# A minibinder for a UPF0231 family protein, one substitution at a time

Our target is a UPF0231 family protein from Parashewanella spongiae: MPFFITCNLKPFKDKILQNNIFYRVVKMDYEFRNNSLEDSVVALFSMEHQAVGRWFTEEIAKDKDKLSTILSVIEHISKDGVTEKKIIGKSITLELSYERVLVYENCIQYDNDYLLEEDMNLYDEESIASCGLEDFRDAMLSYQEFIFSL

Our starting design is a minibinder of 91 residues: SELVKEEHQLIRNRRGRFFRVTLRLRRLEGDDDDDDERYELELLVHFLDEDDDEPPYADIRVVFPPNPTPADLAAGIEAARALVRSIIDAV

Backbone model:
């Protein structure tokens, strides 16, 4: 049976015309959700970054200490440019380097310590993802702000 | 009424703008003569920098037919999420 939807929308005043001159699409858009009655969090990232969302949801959830620890690791890598860190979770592994962040299910097997982006296209978008370190850091900070505001 | 689902969301749209969304699903109390279960879904959309007490940028309401199944409720929620996405991606 059909439901009925109504929407009351405020006018958006016209910075759009000037903002459209400088408009660009970001590489990662995302959504963080907290179900306050069940005390659960979900992070959803678009398309080729879905595995990043799964990592936040399944490996971090609301663990503020783990989140802060990993942010400290990211800051260290950003400063020295050479440290690499592999963080093996219960189900999903995070590899951090100055050049990239790689996120993948623990069951994915490869013979080397390095996985090429062309090889990543052979897997489901929910199983593996990569992004830049700065993009991942920004997502981590946004997630931290979201979790701390709850 | 009884709050049966409440969800707070942070959304970064394709243009990098941030929004706060509050989703609430309520079971409404009927009169003594009304055995039907009735539900109303509300989504309020604010820009991240707005206070919660400011009028929302968008106020979405979904009114369900009586006695919706869990699948009916899920469909209404997903329709409302799609509408929110359409609204915020225009900004």
């Amino acid at each position: 049976m059909p439901f009925f939807i109504t929407c009351n929308l405020k006018p958006f005043k016209d910075k759009i015309l000037q903002n459209n001159i400088f408009y660009r699409v970001v590489k990662m858009d995302y959504e963080f959700r907290n179900n306050s009655l069940e005390d659960s969090v979900v992070a959803l990232f678009s398309m080729e970054h879905q595995a990043v969302g799964r990592w936040f949801t399944e490996e971090i959830a609301k663990d503020k200490d783990k989140l802060s620890t990993i942010l400290s690791v990211i800051e260290h890598i950003s400063k020295d440019g050479v440290t690499e860190k592999k963080i093996i979770g219960k189900s999903i592994t995070l590899e951090l380097s100055y050049e990239r962040v790689l996120v993948y299910e623990n069951c994915i097997q490869y013979d080397n310590d390095y996985l090429l982006e062309e090889d990543m296209n052979l897997y489901d978008e929910e199983s593996i993802a990569s992004c830049g370190l700065e993009d991942f850091r920004d997502a981590m900070l946004s997630y931290q702000e979201f979790i701390f505001s709850l | 009424s009884e709050l049966v689902k409440e969800e707070h969301q942070l959304i970064r749209n394709r243009r990098g703008r941030f929004f706060r969304v509050t989703l609430r699903l309520r079971r409404l109390e009927g009169d003594d003569d009304d055995d039907d279960e009735r539900y109303e879904l509300e989504l309020l959309v604010h820009f991240l920098d707005e206070d919660d007490d400011e009028p929302p940028y968008a106020d979405i309401r979904v009114v369900f037919p009586p006695n919706p199944t869990p699948a009916d409720l899920a469909a209404g929620i997903e329709a409302a999420r799609a509408l929110v996405r359409s609204i915020i991606d225009a900004v």

Let's look at the site. The binder pairs with the target backbone along two strands. Its first strand runs beside the target from Y30 to S36, and its fourth follows the target from F4 to K10. Around these pairings, the target presents aromatic side chains, including F3, F12, F32 and F146, and a charged patch of D29, E31 and R33.

Every structure and binding outcome here comes from computation rather than experiment. We compare each variant with the current lead, which at first is the starting design.

## E to Q at position 6

Predicted binding to the target under E to Q at position 6 is preserved. In the binder's first strand, E6 hydrogen-bonds to target S36 through both backbone and side chain. Glutamine keeps those bonds and adds another involving the backbone, while binder R17 gains a salt bridge to target D14. The negative charge seems dispensable, but with no clear gain we keep E6.

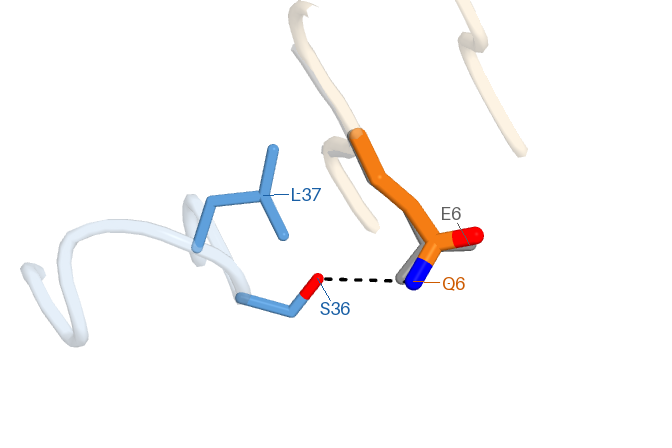
E to Q at position 6, with the old side chain in gray, the new one in orange, and target S36 and L37 in blue. In every panel, a dashed line is a polar contact in that particular model; the discussion ignores those that don't recur across predictions.

## R to E at position 12

Looking at R to E at position 12, the computed binding verdict is strongly unfavorable. Binder R12, also in the first strand, rests against target V26 and Y30, pairs with the Y30 backbone, and hydrogen-bonds to the backbone of target M28. Glutamate is shorter, cannot donate that last bond, and would bring negative charge near target D29. Any of these could matter, but the variant has no reliable modelled placement to check.

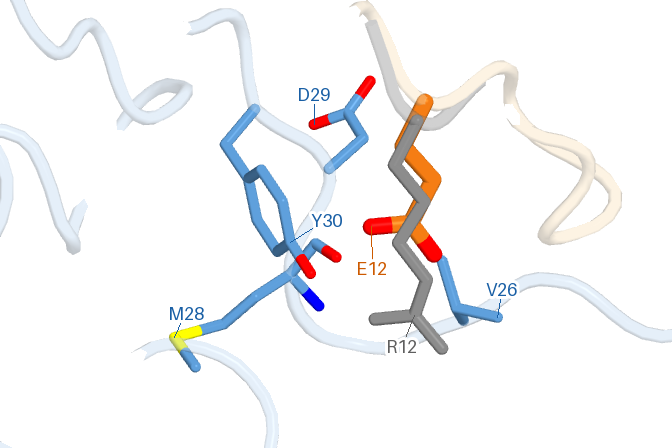
R to E at position 12, overlaid on the current lead's pose near target V26, M28, D29 and Y30.

## I to E at position 11

Next we evaluate I to E at position 11, and the result is predicted to be a far looser binder than the current lead. Binder I11 lies against target E31, so a glutamate here would put acid beside acid. It also favors strand structure less than isoleucine does. Both explanations are inferences, because the variant's position on the target is uncertain.

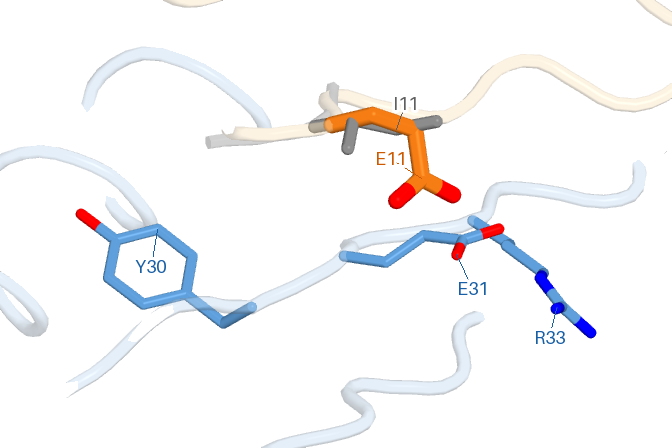
I to E at position 11, overlaid on the current lead's pose beside target Y30, E31 and R33.

## F to L at position 47

Once F to L at position 47 is in the sequence, affinity is expected to be much lower. From the binder's third strand, F47 meets the ring of target F12. Leucine loses that contact and only grazes target I16. Binder Y57 also loses target L9, and a new salt bridge from binder E54 to target K10 does not compensate. Being hydrophobic appears insufficient here: the reach and flat face of the ring probably matter.

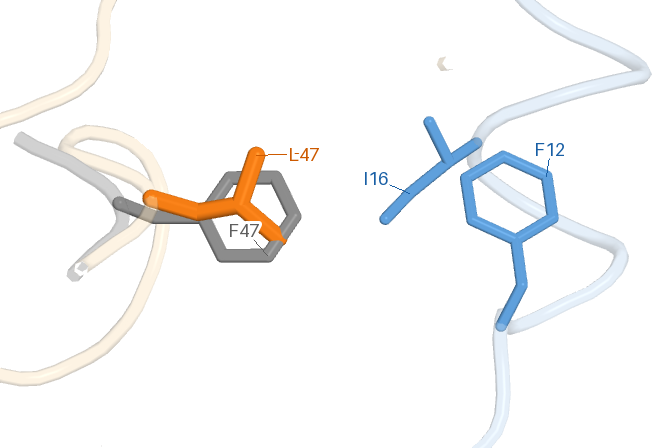
F to L at position 47, with target F12 and I16.

## A to K at position 79

With A to K at position 79, the variant's predicted affinity is maintained. A79 sits in the binder's helix against target F3. Lysine keeps that contact and also reaches target I5, plausibly using the hydrocarbon part of its side chain. There seems to be room for a longer, flexible residue, but no benefit, so A79 stays.

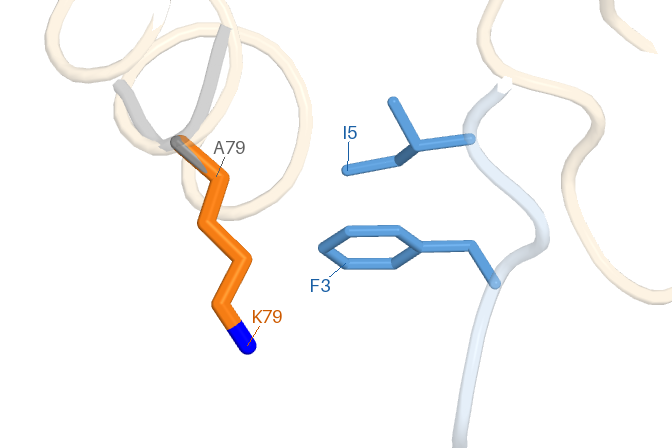
A to K at position 79, with target F3 and I5.

## E to A at position 6

When E to A at position 6 is introduced into the current lead, modelled binding is greatly weakened. Alanine could still pair with the backbone of target S36, but its side chain cannot hydrogen-bond, and no dependable complex emerges. Since glutamine is tolerated, we can infer that a longer polar residue suits this position, though we cannot pin the loss on a particular bond.

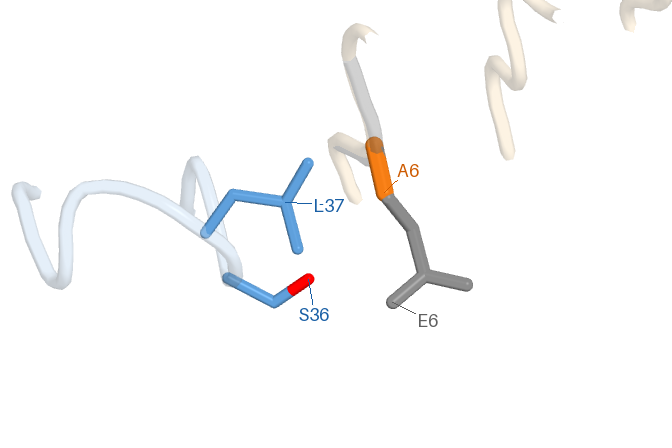
E to A at position 6, overlaid on the current lead's pose next to target S36 and L37.

## V to A at position 62

Predicted binding under V to A at position 62 is impaired. In the binder's fourth strand, V62 nestles against target F3 and I5, whereas alanine reaches only F3. Elsewhere, binder Y57 loses target L9 and binder F64 loses target F3. Trimming this branched side chain seems to loosen packing along the strand.

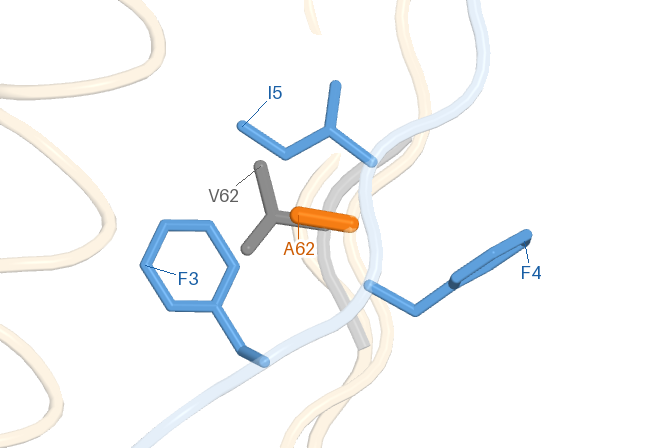
V to A at position 62, with target F3, F4 and I5.

## R to Y at position 85

For R to Y at position 85, the computed binding verdict is strongly unfavorable. R85 extends from the binder's helix to form a salt bridge with target D29. Tyrosine replaces that flexible, positive side chain with a bulky neutral ring. Losing the charge pair is a likely cause, although the variant cannot be placed well enough to read its contacts.

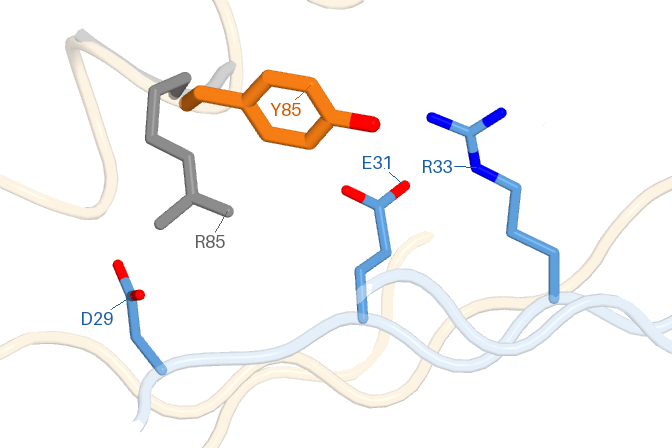
R to Y at position 85, overlaid on the current lead's pose near target D29, E31 and R33.

## G to V at position 76

Now we evaluate G to V at position 76, and the prediction is a looser binder than the current lead. G76, in the binder's helix, only brushes target F3. Valine makes fuller contact, but binder A79 loses its own contact with that ring. Binder Y57 also parts from target L9, and binder R14 loses its backbone bond to target V26. The added bulk may shift the binder, trading a local gain for wider losses.

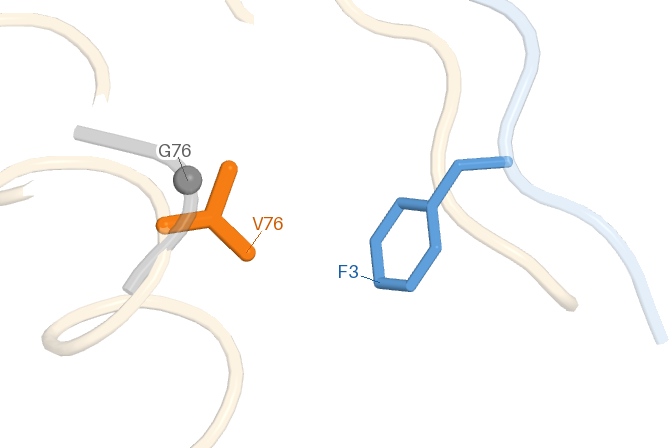
G to V at position 76, with target F3.

## L to Q at position 10

Once L to Q at position 10 is in place, expected affinity is much lower. Binder L10 pairs with the backbone of target F32 and sits against the rings of target F32 and F146. Glutamine retains all this and adds a hydrogen bond to the backbone of target S142. Further along, binder R12 and R14 leave target V26 for target K27 and D29, respectively. A polar amide among aromatic rings probably costs more in lost hydration than its new bond repays.

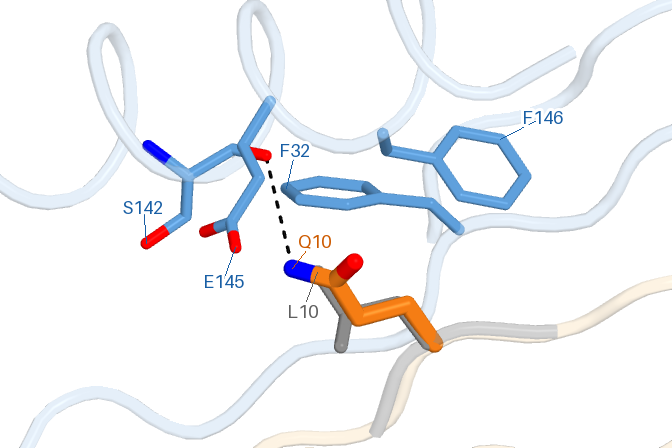
L to Q at position 10, with target F32, S142, E145 and F146.

## R to T at position 61

With R to T at position 61, the variant's predicted affinity increases. In the binder's fourth strand, both residues make the same backbone pairing with target T6, so the contacts do not explain the gain. Threonine favors strand structure and may steady this segment. This variant becomes the current lead, and we carry T61 forward.

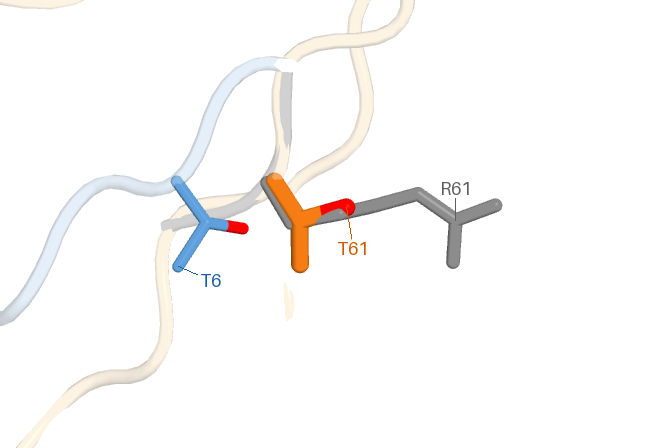
R to T at position 61, with target T6.

## Q to S at position 9

When Q to S at position 9 enters the current lead, modelled binding is improved. In the binder's first strand, Q9 leans on target R33. Serine instead contacts target E31 and hydrogen-bonds to it, while binder E7 gains a salt bridge with target R33 and a contact with target N35. The shorter side chain may leave room for that charge pair to form. We keep S9 alongside T61 in the new current lead.

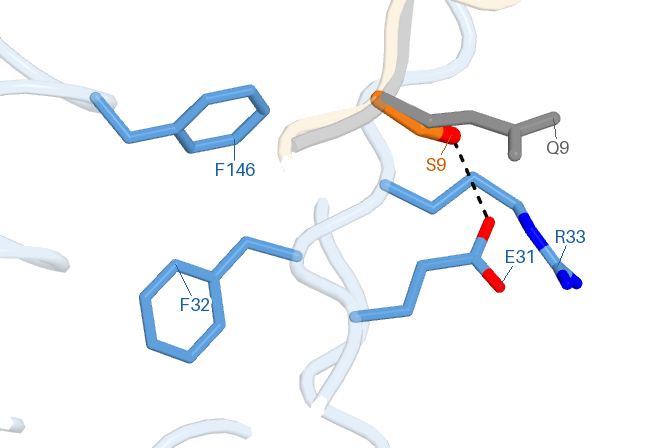
Q to S at position 9, with target E31, F32, R33 and F146.

## L to F at position 83

Predicted binding under L to F at position 83 is preserved. L83, in the binder's helix, hardly reaches target I5 and C7. Phenylalanine settles against both, but binder V62 loses its contact with target I5. The gain and loss may cancel, and we retain L83.

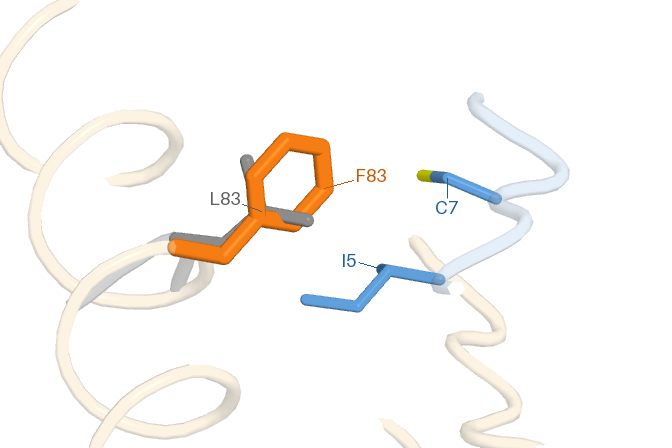
L to F at position 83, with target I5 and C7.

## L to I at position 3

Looking at L to I at position 3, the computed binding verdict is neutral. Near the start of the binder's first strand, either residue only skims target L37. Binder R14 gains contact with target D29, and binder E6 loses its side-chain bond to target S36, suggesting that this bond alone is not essential. The current lead stands.

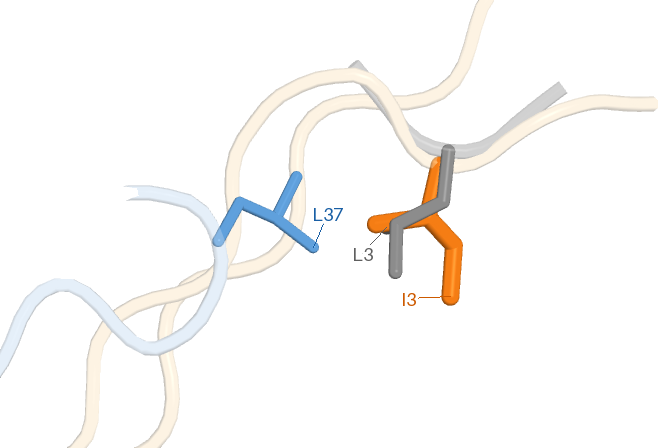
L to I at position 3, with target L37.

## R to Y at position 15

Here we evaluate R to Y at position 15, and the variant is predicted to bind about as tightly as the current lead. R15, in a binder loop, has glancing contacts with target L17, R24 and V26. Tyrosine rests more fully on target R24, while binder R12 and R14 shift from target V26 to K27, bringing R12 near a like charge. This looks like an even exchange, and we keep R15.

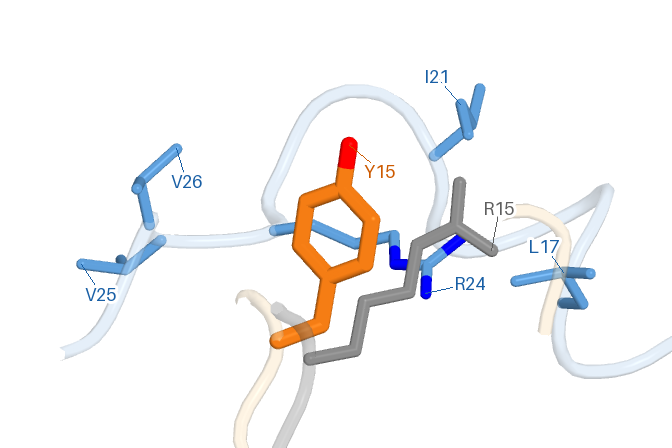
R to Y at position 15, with target L17, I21, R24, V25 and V26.

## L to V at position 3

Once L to V at position 3 is in the sequence, expected affinity is essentially unchanged. Valine, like leucine, makes only marginal contact with target L37. Together with the isoleucine variant, this suggests a peripheral position that accepts any of these branched side chains. L3 remains.

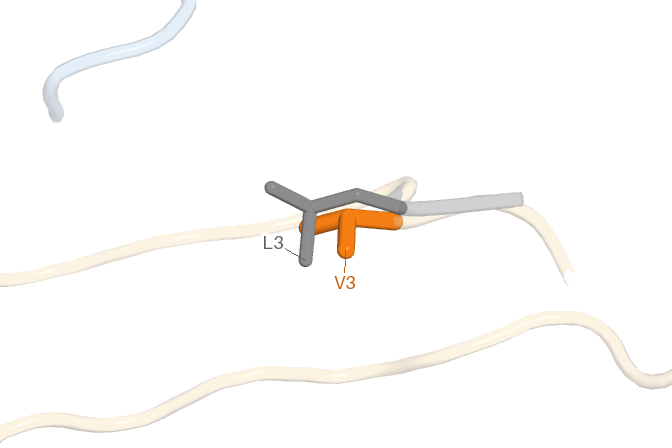
L to V at position 3, with no target residue near enough to be drawn.

## F to Y at position 18

With F to Y at position 18, the variant's predicted affinity is maintained. F18, in the binder's second strand, lies against target Y30. Tyrosine keeps that contact and hydrogen-bonds to target Y30 and S142, and binder L10 gains contact with target S142. The new bonds may simply replace those the hydroxyl would make with water. We stay with F18.

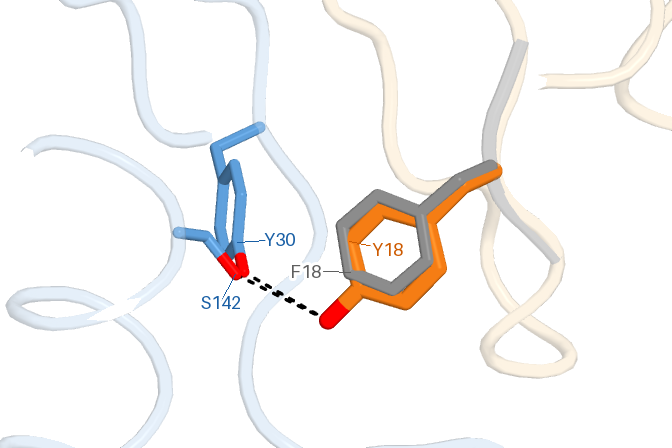
F to Y at position 18, with target Y30 and S142.

## R to T at position 61 with Q to S at position 9

The best design overall carries these two substitutions. Its predicted binding is far better than that of the starting design, and its interface is modelled with confidence.

Here is its sequence: SELVKEEHSLIRNRRGRFFRVTLRLRRLEGDDDDDDERYELELLVHFLDEDDDEPPYADITVVFPPNPTPADLAAGIEAARALVRSIIDAV

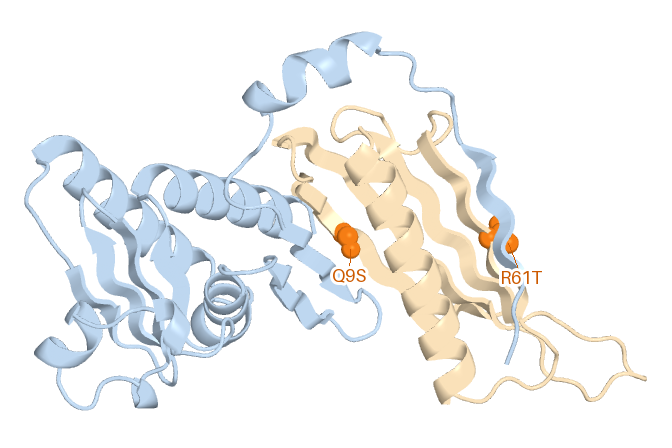
The final complex, with the target in pale blue, the binder in pale orange, and the substituted binder side chains S9 and T61 as orange spheres.

So what does this target want? The predictions favor a binder that keeps both strand pairings and matches its side chains to the surface beside them. Along the binder's first strand, that means glutamate or glutamine at 6, a small polar serine at 9, hydrophobic residues at 10 and 11, and arginine at 12. Along the fourth, it means threonine at 61 and valine at 62, the latter against target F3 and I5. They also favor an aromatic ring at binder position 47 for target F12, and a positive charge at 85 for target D29.

Binder positions 3, 15, 18, 79 and 83 tolerate the substitutions tried, but extra contacts there bring no predicted gain. The predictions argue against alanine at 6 or 62, leucine at 47, a polar amide at 10, acids at 11 or 12, tyrosine at 85, and added bulk at 76.